# Reading a nanobody interface with a Paenibacillus helix-turn-helix protein

The target is a Paenibacillus protein containing a helix-turn-helix, conjugative transposon-like domain, and the sequence may cover just one domain.

Target sequence: MEKKVPQISLSEDEFIELLLLARQNNKEATLRLIQHFEDDILYLSKFINMPSEDAVQSIKLELLQLIKHGSYGCITSD

Starting nanobody: QVQLQESGGGLVQPGGSLRLSCAASGRTFKLPTMGWFRQAPGKGREFVASIDLPLGTTDYTDSVKGRFTISRDNAKNTMYLQMNNLKPEDTATYYCARYFSFSGLTGNEELEHWGQGTQVTVSS

The predicted pose of the binder on its target:
């Protein structure tokens, strides 16, 4: 990787704010949410029977669907 | 190595309440689903409730909707099941589980973890 991906630690309030922004198609918020989960994504990619880059992308795409369309327990955005 | 430990089971009269806890230790993940499953004697294990950790999205089997509430405390790595208005048909061993619902990860034994179970008995 050309630079290490920064790990972003988020409070619950910050996470909710990013989620709401990402659902409004804010690209920076979407990127920050993906970065929040990056260590998990990289770890889990090892268990998918695909080339490494394809496995990572597969998890990211499913995570994006969850971010955009999943129900949040306190707040939903249309 | 992730370990899950249930607590809070016991004997209770119909209409009573119990709160189950599932404490997770080991590596903390941000993406799993956590759930409660139960198994009555002579029956298969059935889904009760789940909460995904990224969004806190909950799901419940029909027979417990309105009576059971799943919740989480991410700071303590603990999931809860508040069980109200308990009925004899709720009698079972209750297991907590942590697993992933992403394509390609479902059913992977290294990623799926279960507790040892806690007994809930609802009897007059």
């Amino acid at each position: 990787m050309e630079k290490k991906v920064p790990q972003i630690s988020l409070s619950e309030d910050e996470f909710i704010e990013l989620l709401l922004l990402a659902r409004q198609n804010n690209k920076e918020a979407t990127l920050r949410l993906i970065q929040h989960f990056e260590d998990d994504i990289l770890y889990l990619s090892k268990f998918i029977n695909m080339p490494s880059e394809d496995a990572v992308q597969s998890i990211k795409l499913e995570l994006l669907q969850l971010i955009k369309h999943g129900s949040y327990g306190c707040i939903t955005s249309d | 190595q992730v370990q899950l430990q249930e607590s809070g089971g016991g004997l209770v009269q119909p209409g009573g309440s119990l709160r189950l806890s599932c404490a997770a230790s080991g590596r903390t993940f941000k993406l799993p689903t956590m759930g409660w499953f139960r198994q009555a004697p002579g029956k298969g294990r059935e889904f009760v409730a789940s909460i995904d950790l990224p969004l806190g999205t909950t799901d419940y089997t029909d027979s417990v909707k309105g009576r059971f509430t799943i919740s989480r405390d991410n700071a303590k790595n603990t999931m809860y099941l508040q069980m109200n208005n308990l009925k004899p048909e709720d009698t079972a061993t209750y297991y907590c589980a942590r697993y992933f619902s992403f394509s390609g990860l479902t059913g992977n034994e290294e990623l799926e973890h279960w507790g040892q179970g806690t007994q809930v008995t609802v009897s007059s």

The target's site combines helical residues, including Phe15, Phe37, Asp40, Leu44, Phe47, Glu62 and Leu63, with loop residues such as Gly70 to Gly73. The nanobody meets it with three loops, CDR1, CDR2 and CDR3. Numbering is sequential along each chain.

All structures and binding outcomes here are computed, not measured. Each step makes swaps in the baseline, the best design so far.

## p.Phe29Pro + p.Asp52Trp

Would this variant be predicted to bind better or worse than the starting design? Better, so it becomes the baseline.

In CDR1, Phe29 lies against target Asp40 and Tyr43, whereas proline only grazes Asp40. In CDR2, Asp52 has no consistent partner, but tryptophan reaches target Leu63 and Leu66, while binder Leu55 loses Leu66. An aromatic ring plausibly suits those leucines better than a charge, though this step cannot separate the swaps.

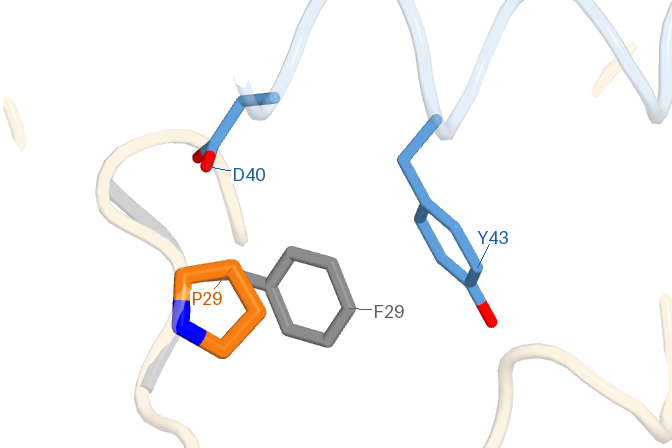
The p.Phe29Pro swap near target Asp40 and Tyr43, with the old side chain gray, the new one orange and target residues blue. Dashes in these pictures mark polar contacts in a single prediction; some don't hold up in repeat predictions, and the text doesn't count them.

## p.Phe100Leu

How would p.Phe100Leu, in CDR3, change the modelled interaction? It would weaken it greatly.

Phe100 rests on target Leu44, and the leucine variant has no reliable predicted placement. Both side chains are hydrophobic, so the ring's size or flatness probably matters.

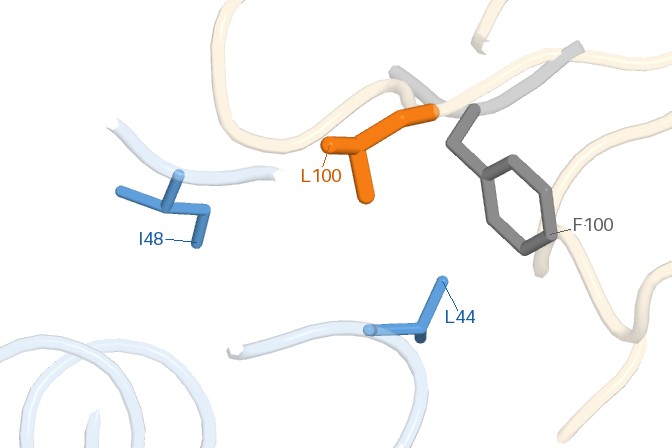
The p.Phe100Leu swap beside target Leu44 and Ile48.

## p.Ser103Asn

Say we put p.Ser103Asn into CDR3: is a gain, a loss or no real change expected? A large loss.

Ser103 hydrogen-bonds to target Glu62 through both backbone and side chain. With asparagine, the complex becomes uncertain. Its amide can also donate hydrogen bonds, but may reach too far to preserve this arrangement.

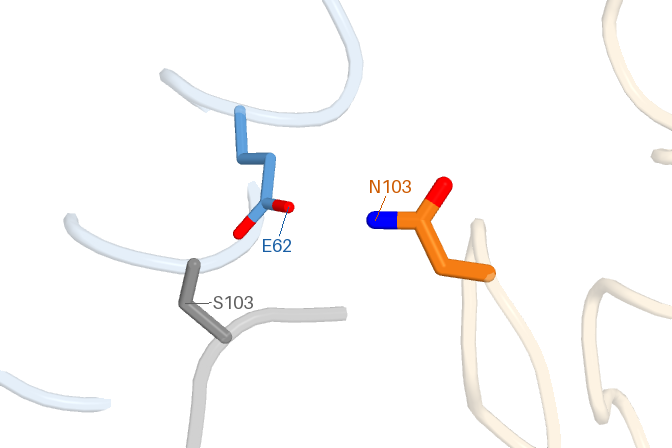
The p.Ser103Asn variant, overlaid on the baseline pose, near target Glu62.

## p.Lys30Asn + p.Pro54Tyr

Would this pair bind better or worse than the baseline? Far worse, the prediction says.

Lys30 in CDR1 lies along target His36 and Phe37, its backbone hydrogen-bonded to Asp40. Pro54 in CDR2 also touches Phe37. The variant yields no dependable pose. Asparagine shortens one contact surface and tyrosine may crowd the other, so either could be responsible.

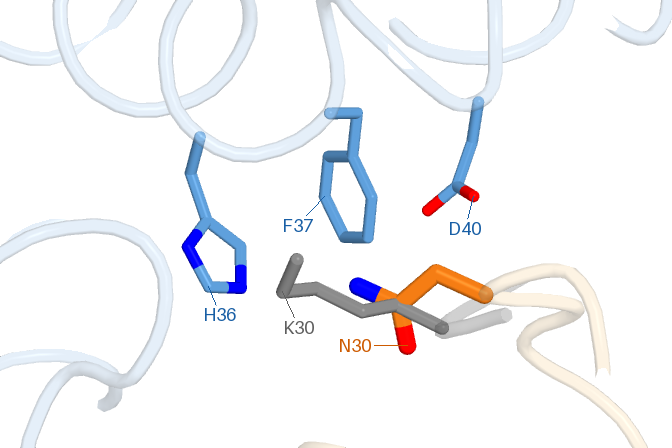
The p.Lys30Asn swap with target His36, Phe37 and Asp40.

## p.Thr57Pro

What would p.Thr57Pro, in CDR2, do to predicted binding? Weaken it sharply.

Threonine hydrogen-bonds to the backbone of target Ser71, while proline sits against Tyr72 instead. Binder Lys30 gains a hydrogen bond to the target's His36 backbone, but binder Leu31 loses target Leu63. The new contacts apparently cannot repay these losses, and proline may also distort the loop.

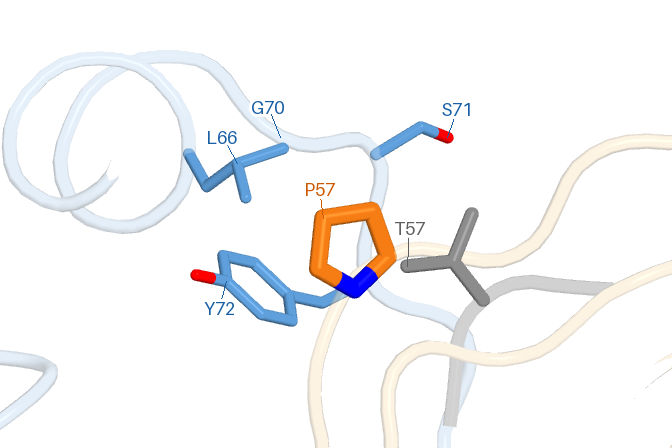
The p.Thr57Pro swap near target Gly70, Ser71 and Tyr72.

## p.Leu55Thr

Suppose CDR2 carries p.Leu55Thr: do we expect a gain or a loss? A heavy loss.

Leu55 nestles against target Phe15, Leu19 and Tyr72 and forms a backbone-to-backbone hydrogen bond with Gly73. The threonine variant cannot be placed with confidence. A shorter, partly polar side chain probably fills this hydrophobic patch poorly.

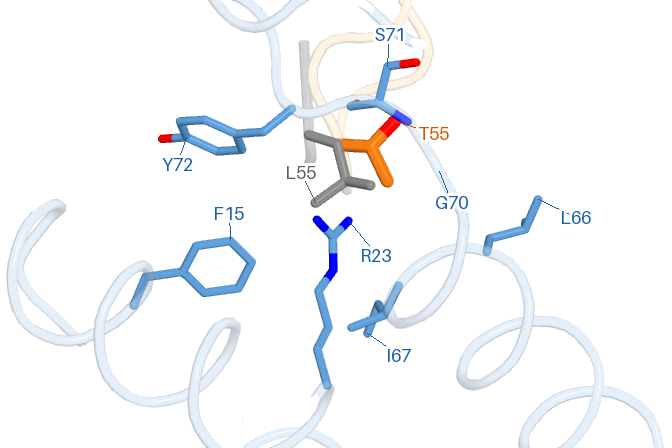
The p.Leu55Thr variant, overlaid on the baseline pose, near target Phe15 and Tyr72.

## p.Gly104Asp + p.Leu111Phe

Would these CDR3 swaps give a better or worse predicted binder? A much worse one.

Gly104 only brushes target Phe47, while Leu111 contacts Tyr43, Leu44 and Phe47. The variant's binding position is unresolved. Aspartate brings charge near an aromatic surface and phenylalanine adds bulk, but their effects cannot be told apart.

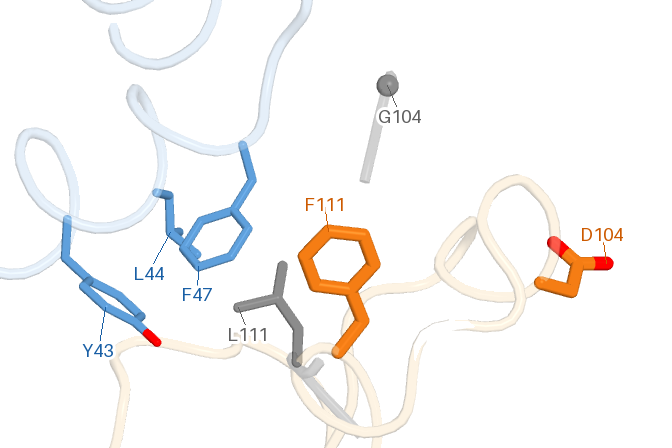
The p.Gly104Asp + p.Leu111Phe variant, overlaid on the baseline pose, near target Tyr43, Leu44 and Phe47.

## p.Leu31His

How would p.Leu31His, in CDR1, affect the computed interaction? It would weaken it severely.

Leu31 fits against target Phe37, Asp40 and Leu63, with a backbone hydrogen bond to Asp40. Histidine leaves no trustworthy model of the complex. Its polar ring is probably a poor match for the nonpolar Phe37 and Leu63.

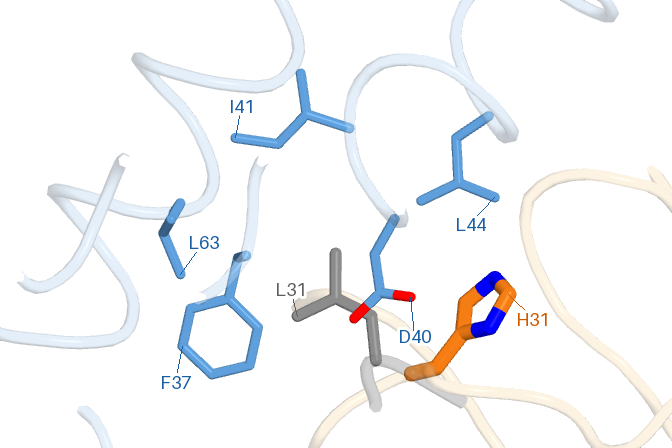
The p.Leu31His swap among target Phe37, Asp40 and Leu63.

## p.Leu55Met

Say we introduce p.Leu55Met: is the forecast a gain, a loss or little change? A large loss.

Methionine is hydrophobic and close to leucine in size, yet no convincing pose replaces the contacts with target Phe15, Leu19 and Tyr72. Taken with threonine, this suggests that the patch favors leucine's particular length and branching.

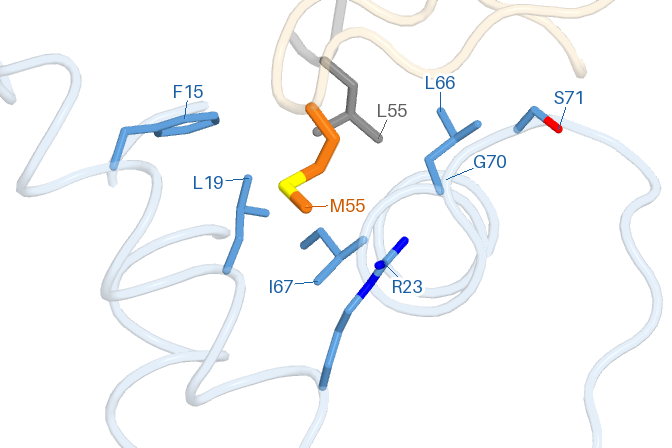
The p.Leu55Met swap near target Phe15 and Leu19.

## p.Pro54Val

Would p.Pro54Val be expected to bind better or worse? Far worse.

Pro54 touches target Phe37, and the valine variant has no settled placement. That contact alone hardly explains so large an effect. Proline's ring may hold CDR2 in shape, a role that neither valine nor the earlier tyrosine could fill.

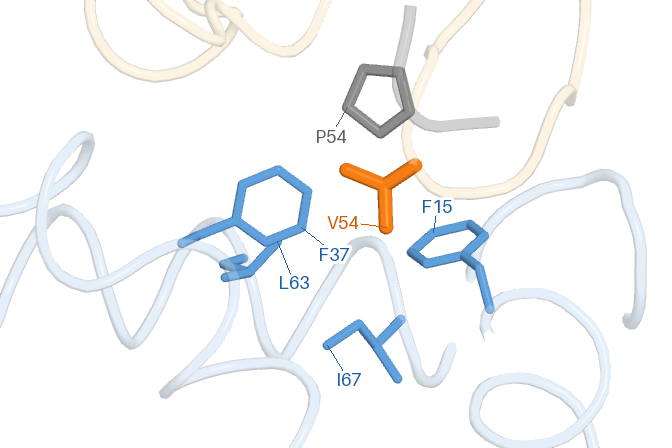
The p.Pro54Val swap near target Phe15, Phe37 and Leu63.

## p.Leu31Asn

How would p.Leu31Asn change modelled binding? It would weaken it drastically.

Asparagine roughly matches leucine's outline, but offers an amide where target Phe37 and Leu63 meet hydrocarbon. As with histidine, the pose becomes doubtful, supporting the idea that this position needs a nonpolar side chain.

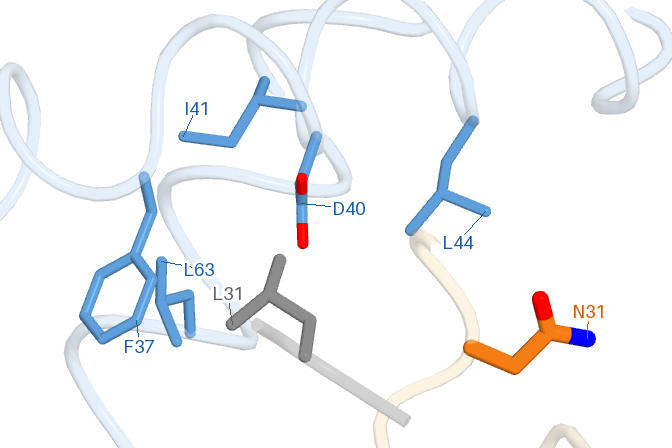
The p.Leu31Asn variant, overlaid on the baseline pose, near target Phe37, Asp40 and Leu63.

## p.Gly56Ile

Suppose we make p.Gly56Ile in CDR2: is a gain or a loss predicted? A loss, though milder than those so far.

Glycine lightly touches target Gly73, and isoleucine finds no lasting contact. So faint a contact explains little. Glycine may allow a backbone bend that isoleucine resists.

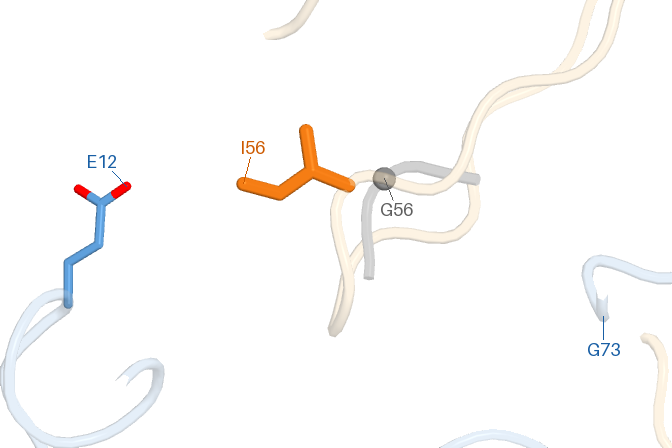
The p.Gly56Ile swap near target Glu12 and Gly73.

## p.Ser103Asp

Would p.Ser103Asp fare better or worse than the baseline in the prediction? Much worse.

Serine's hydroxyl can donate a hydrogen bond to target Glu62, whereas aspartate brings a like charge. No reliable complex emerges. Repulsion may contribute, but neutral asparagine also fares badly, which points to a need for a small donor.

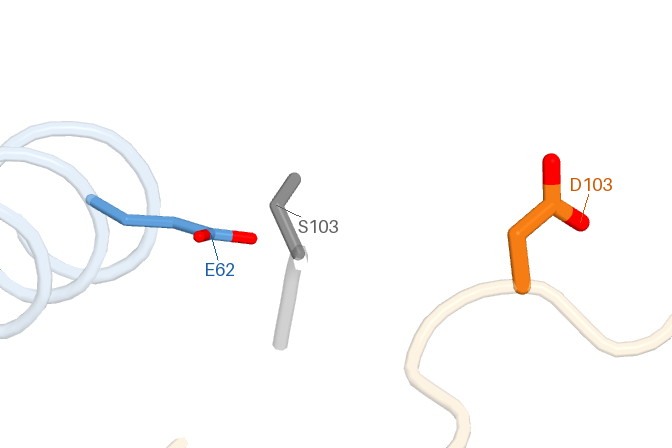
The p.Ser103Asp variant, overlaid on the baseline pose, near target Glu62.

## p.Leu31Pro + p.Leu55Gly

What would this pair do to the predicted interaction? Weaken it greatly.

Proline lacks the backbone NH that Leu31 can offer target Asp40, and glycine removes the side chain that meets Phe15, Leu19 and Tyr72. The pose is uncertain, and either swap might be enough to cause that.

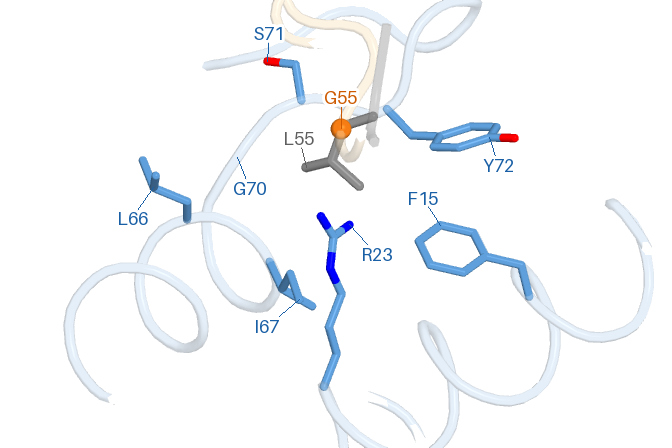
The p.Leu55Gly swap, overlaid on the baseline pose, near target Phe15 and Tyr72.

## p.Ser103Pro

Say we build in p.Ser103Pro: should we expect a gain or a loss? A steep loss.

Proline has neither a hydroxyl nor a backbone NH, so it cannot reproduce either hydrogen bond to target Glu62. The model finds no credible placement. All three replacements suggest that serine's small polar geometry matters.

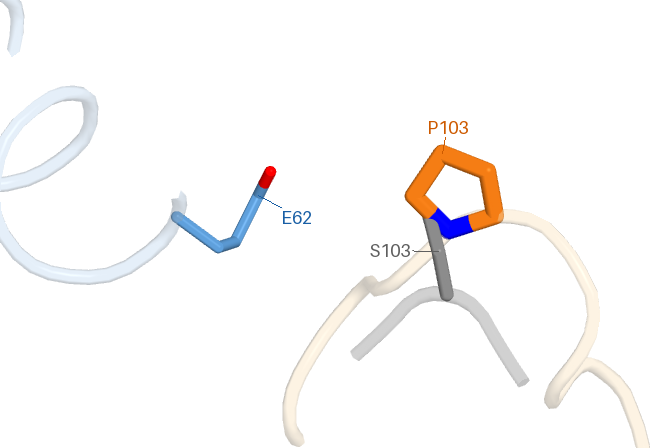
The p.Ser103Pro swap beside target Glu62.

## p.Lys30Arg + p.Leu55Phe

Would this variant be modelled as a better or worse binder? Far worse.

Arginine keeps the positive charge near target His36 and Phe37, and phenylalanine stays hydrophobic near Phe15 and Leu19, yet the pose is unreliable. Both are bulkier than the originals. Crowding at position 55 would fit its apparent shape preference, but arginine cannot be ruled out.

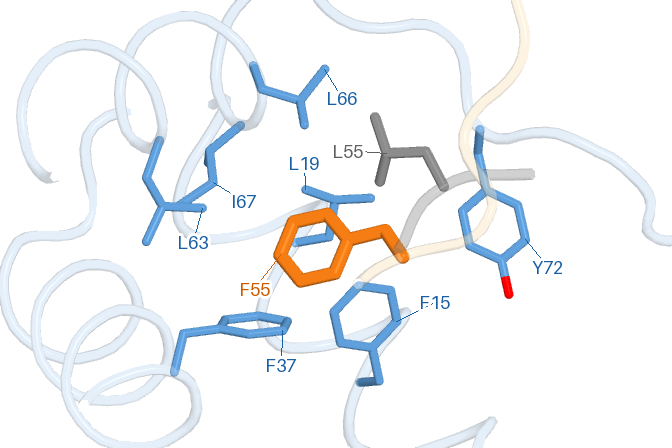
The p.Leu55Phe swap among target Phe15, Leu19 and Tyr72.

## p.Pro29Phe

How would p.Pro29Phe change the computed interaction? It would strengthen it, and the swap is kept.

Proline only skims target Asp40, while the restored phenylalanine lies against both Asp40 and Tyr43, probably covering the helix better. The new baseline differs from the start only by p.Asp52Trp. Tryptophan therefore accounts for the first step's predicted gain, which apparently came despite the proline.

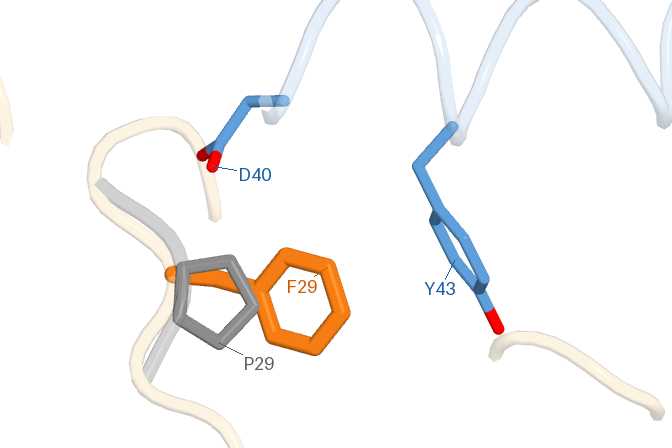
The p.Pro29Phe swap beside target Asp40 and Tyr43.

## p.Pro32Ser

Suppose CDR1 takes p.Pro32Ser: is a gain, a loss or no real change predicted? A gain, so this swap also stays.

Proline grazes target Asp40, and serine makes no persistent contact. The changes appear in CDR3: Phe102 gains target Leu44 as Leu111 loses it, and Thr106 forms two hydrogen bonds to the backbone of target Phe47. The benefit seems indirect, perhaps because a less rigid CDR1 lets the loops settle differently.

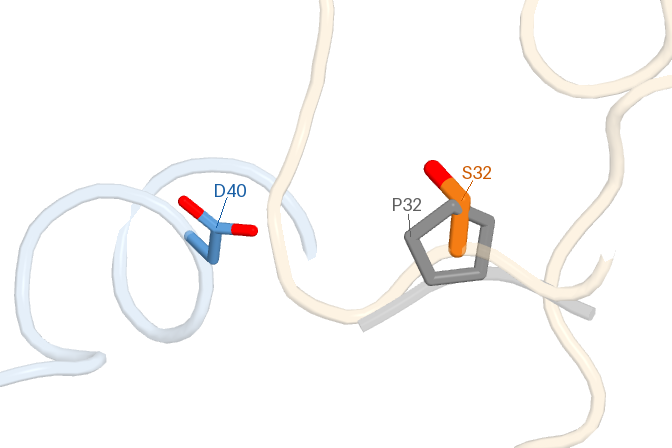
The p.Pro32Ser swap near target Asp40.

## The resulting nanobody

The best design overall carries p.Pro32Ser + p.Asp52Trp. It has a confidently modelled interface and is predicted to bind far better than the start.

Final sequence: QVQLQESGGGLVQPGGSLRLSCAASGRTFKLSTMGWFRQAPGKGREFVASIWLPLGTTDYTDSVKGRFTISRDNAKNTMYLQMNNLKPEDTATYYCARYFSFSGLTGNEELEHWGQGTQVTVSS

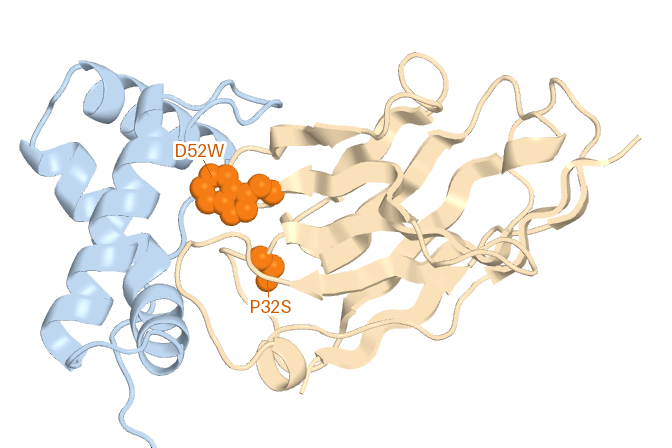
The whole final complex, with the target pale blue, the binder pale orange and side chains that differ from the start as orange spheres.

## What this target wants from a binder

The predictions favor closely fitted hydrophobic side chains: binder Leu31 against target Phe37, Leu44 and Leu63, Trp52 against Leu63 and Leu66, and Leu55 against Phe15 and Leu19. Aromatic rings suit position 29, by target Tyr43, and position 100, by Leu44. Binder Phe102, Leu105 and Leu111 extend this packing, although none is tested alone.

Hydrogen bonds appear to secure the fit. Binder Ser103 pairs with target Glu62, the backbones of Lys30 and Leu31 with Asp40, and Leu55, Thr57 and Thr106 with the target's backbone. For loop shape, the predictions favor Ser32, Pro54 and Gly56.

They disfavor polar residues at binder position 31, proline at 29, 57 or 103, and larger polar residues at 103. Even similar-looking replacements for Leu55 and Phe100 are predicted to be costly, so shape deserves as much attention as hydrophobicity.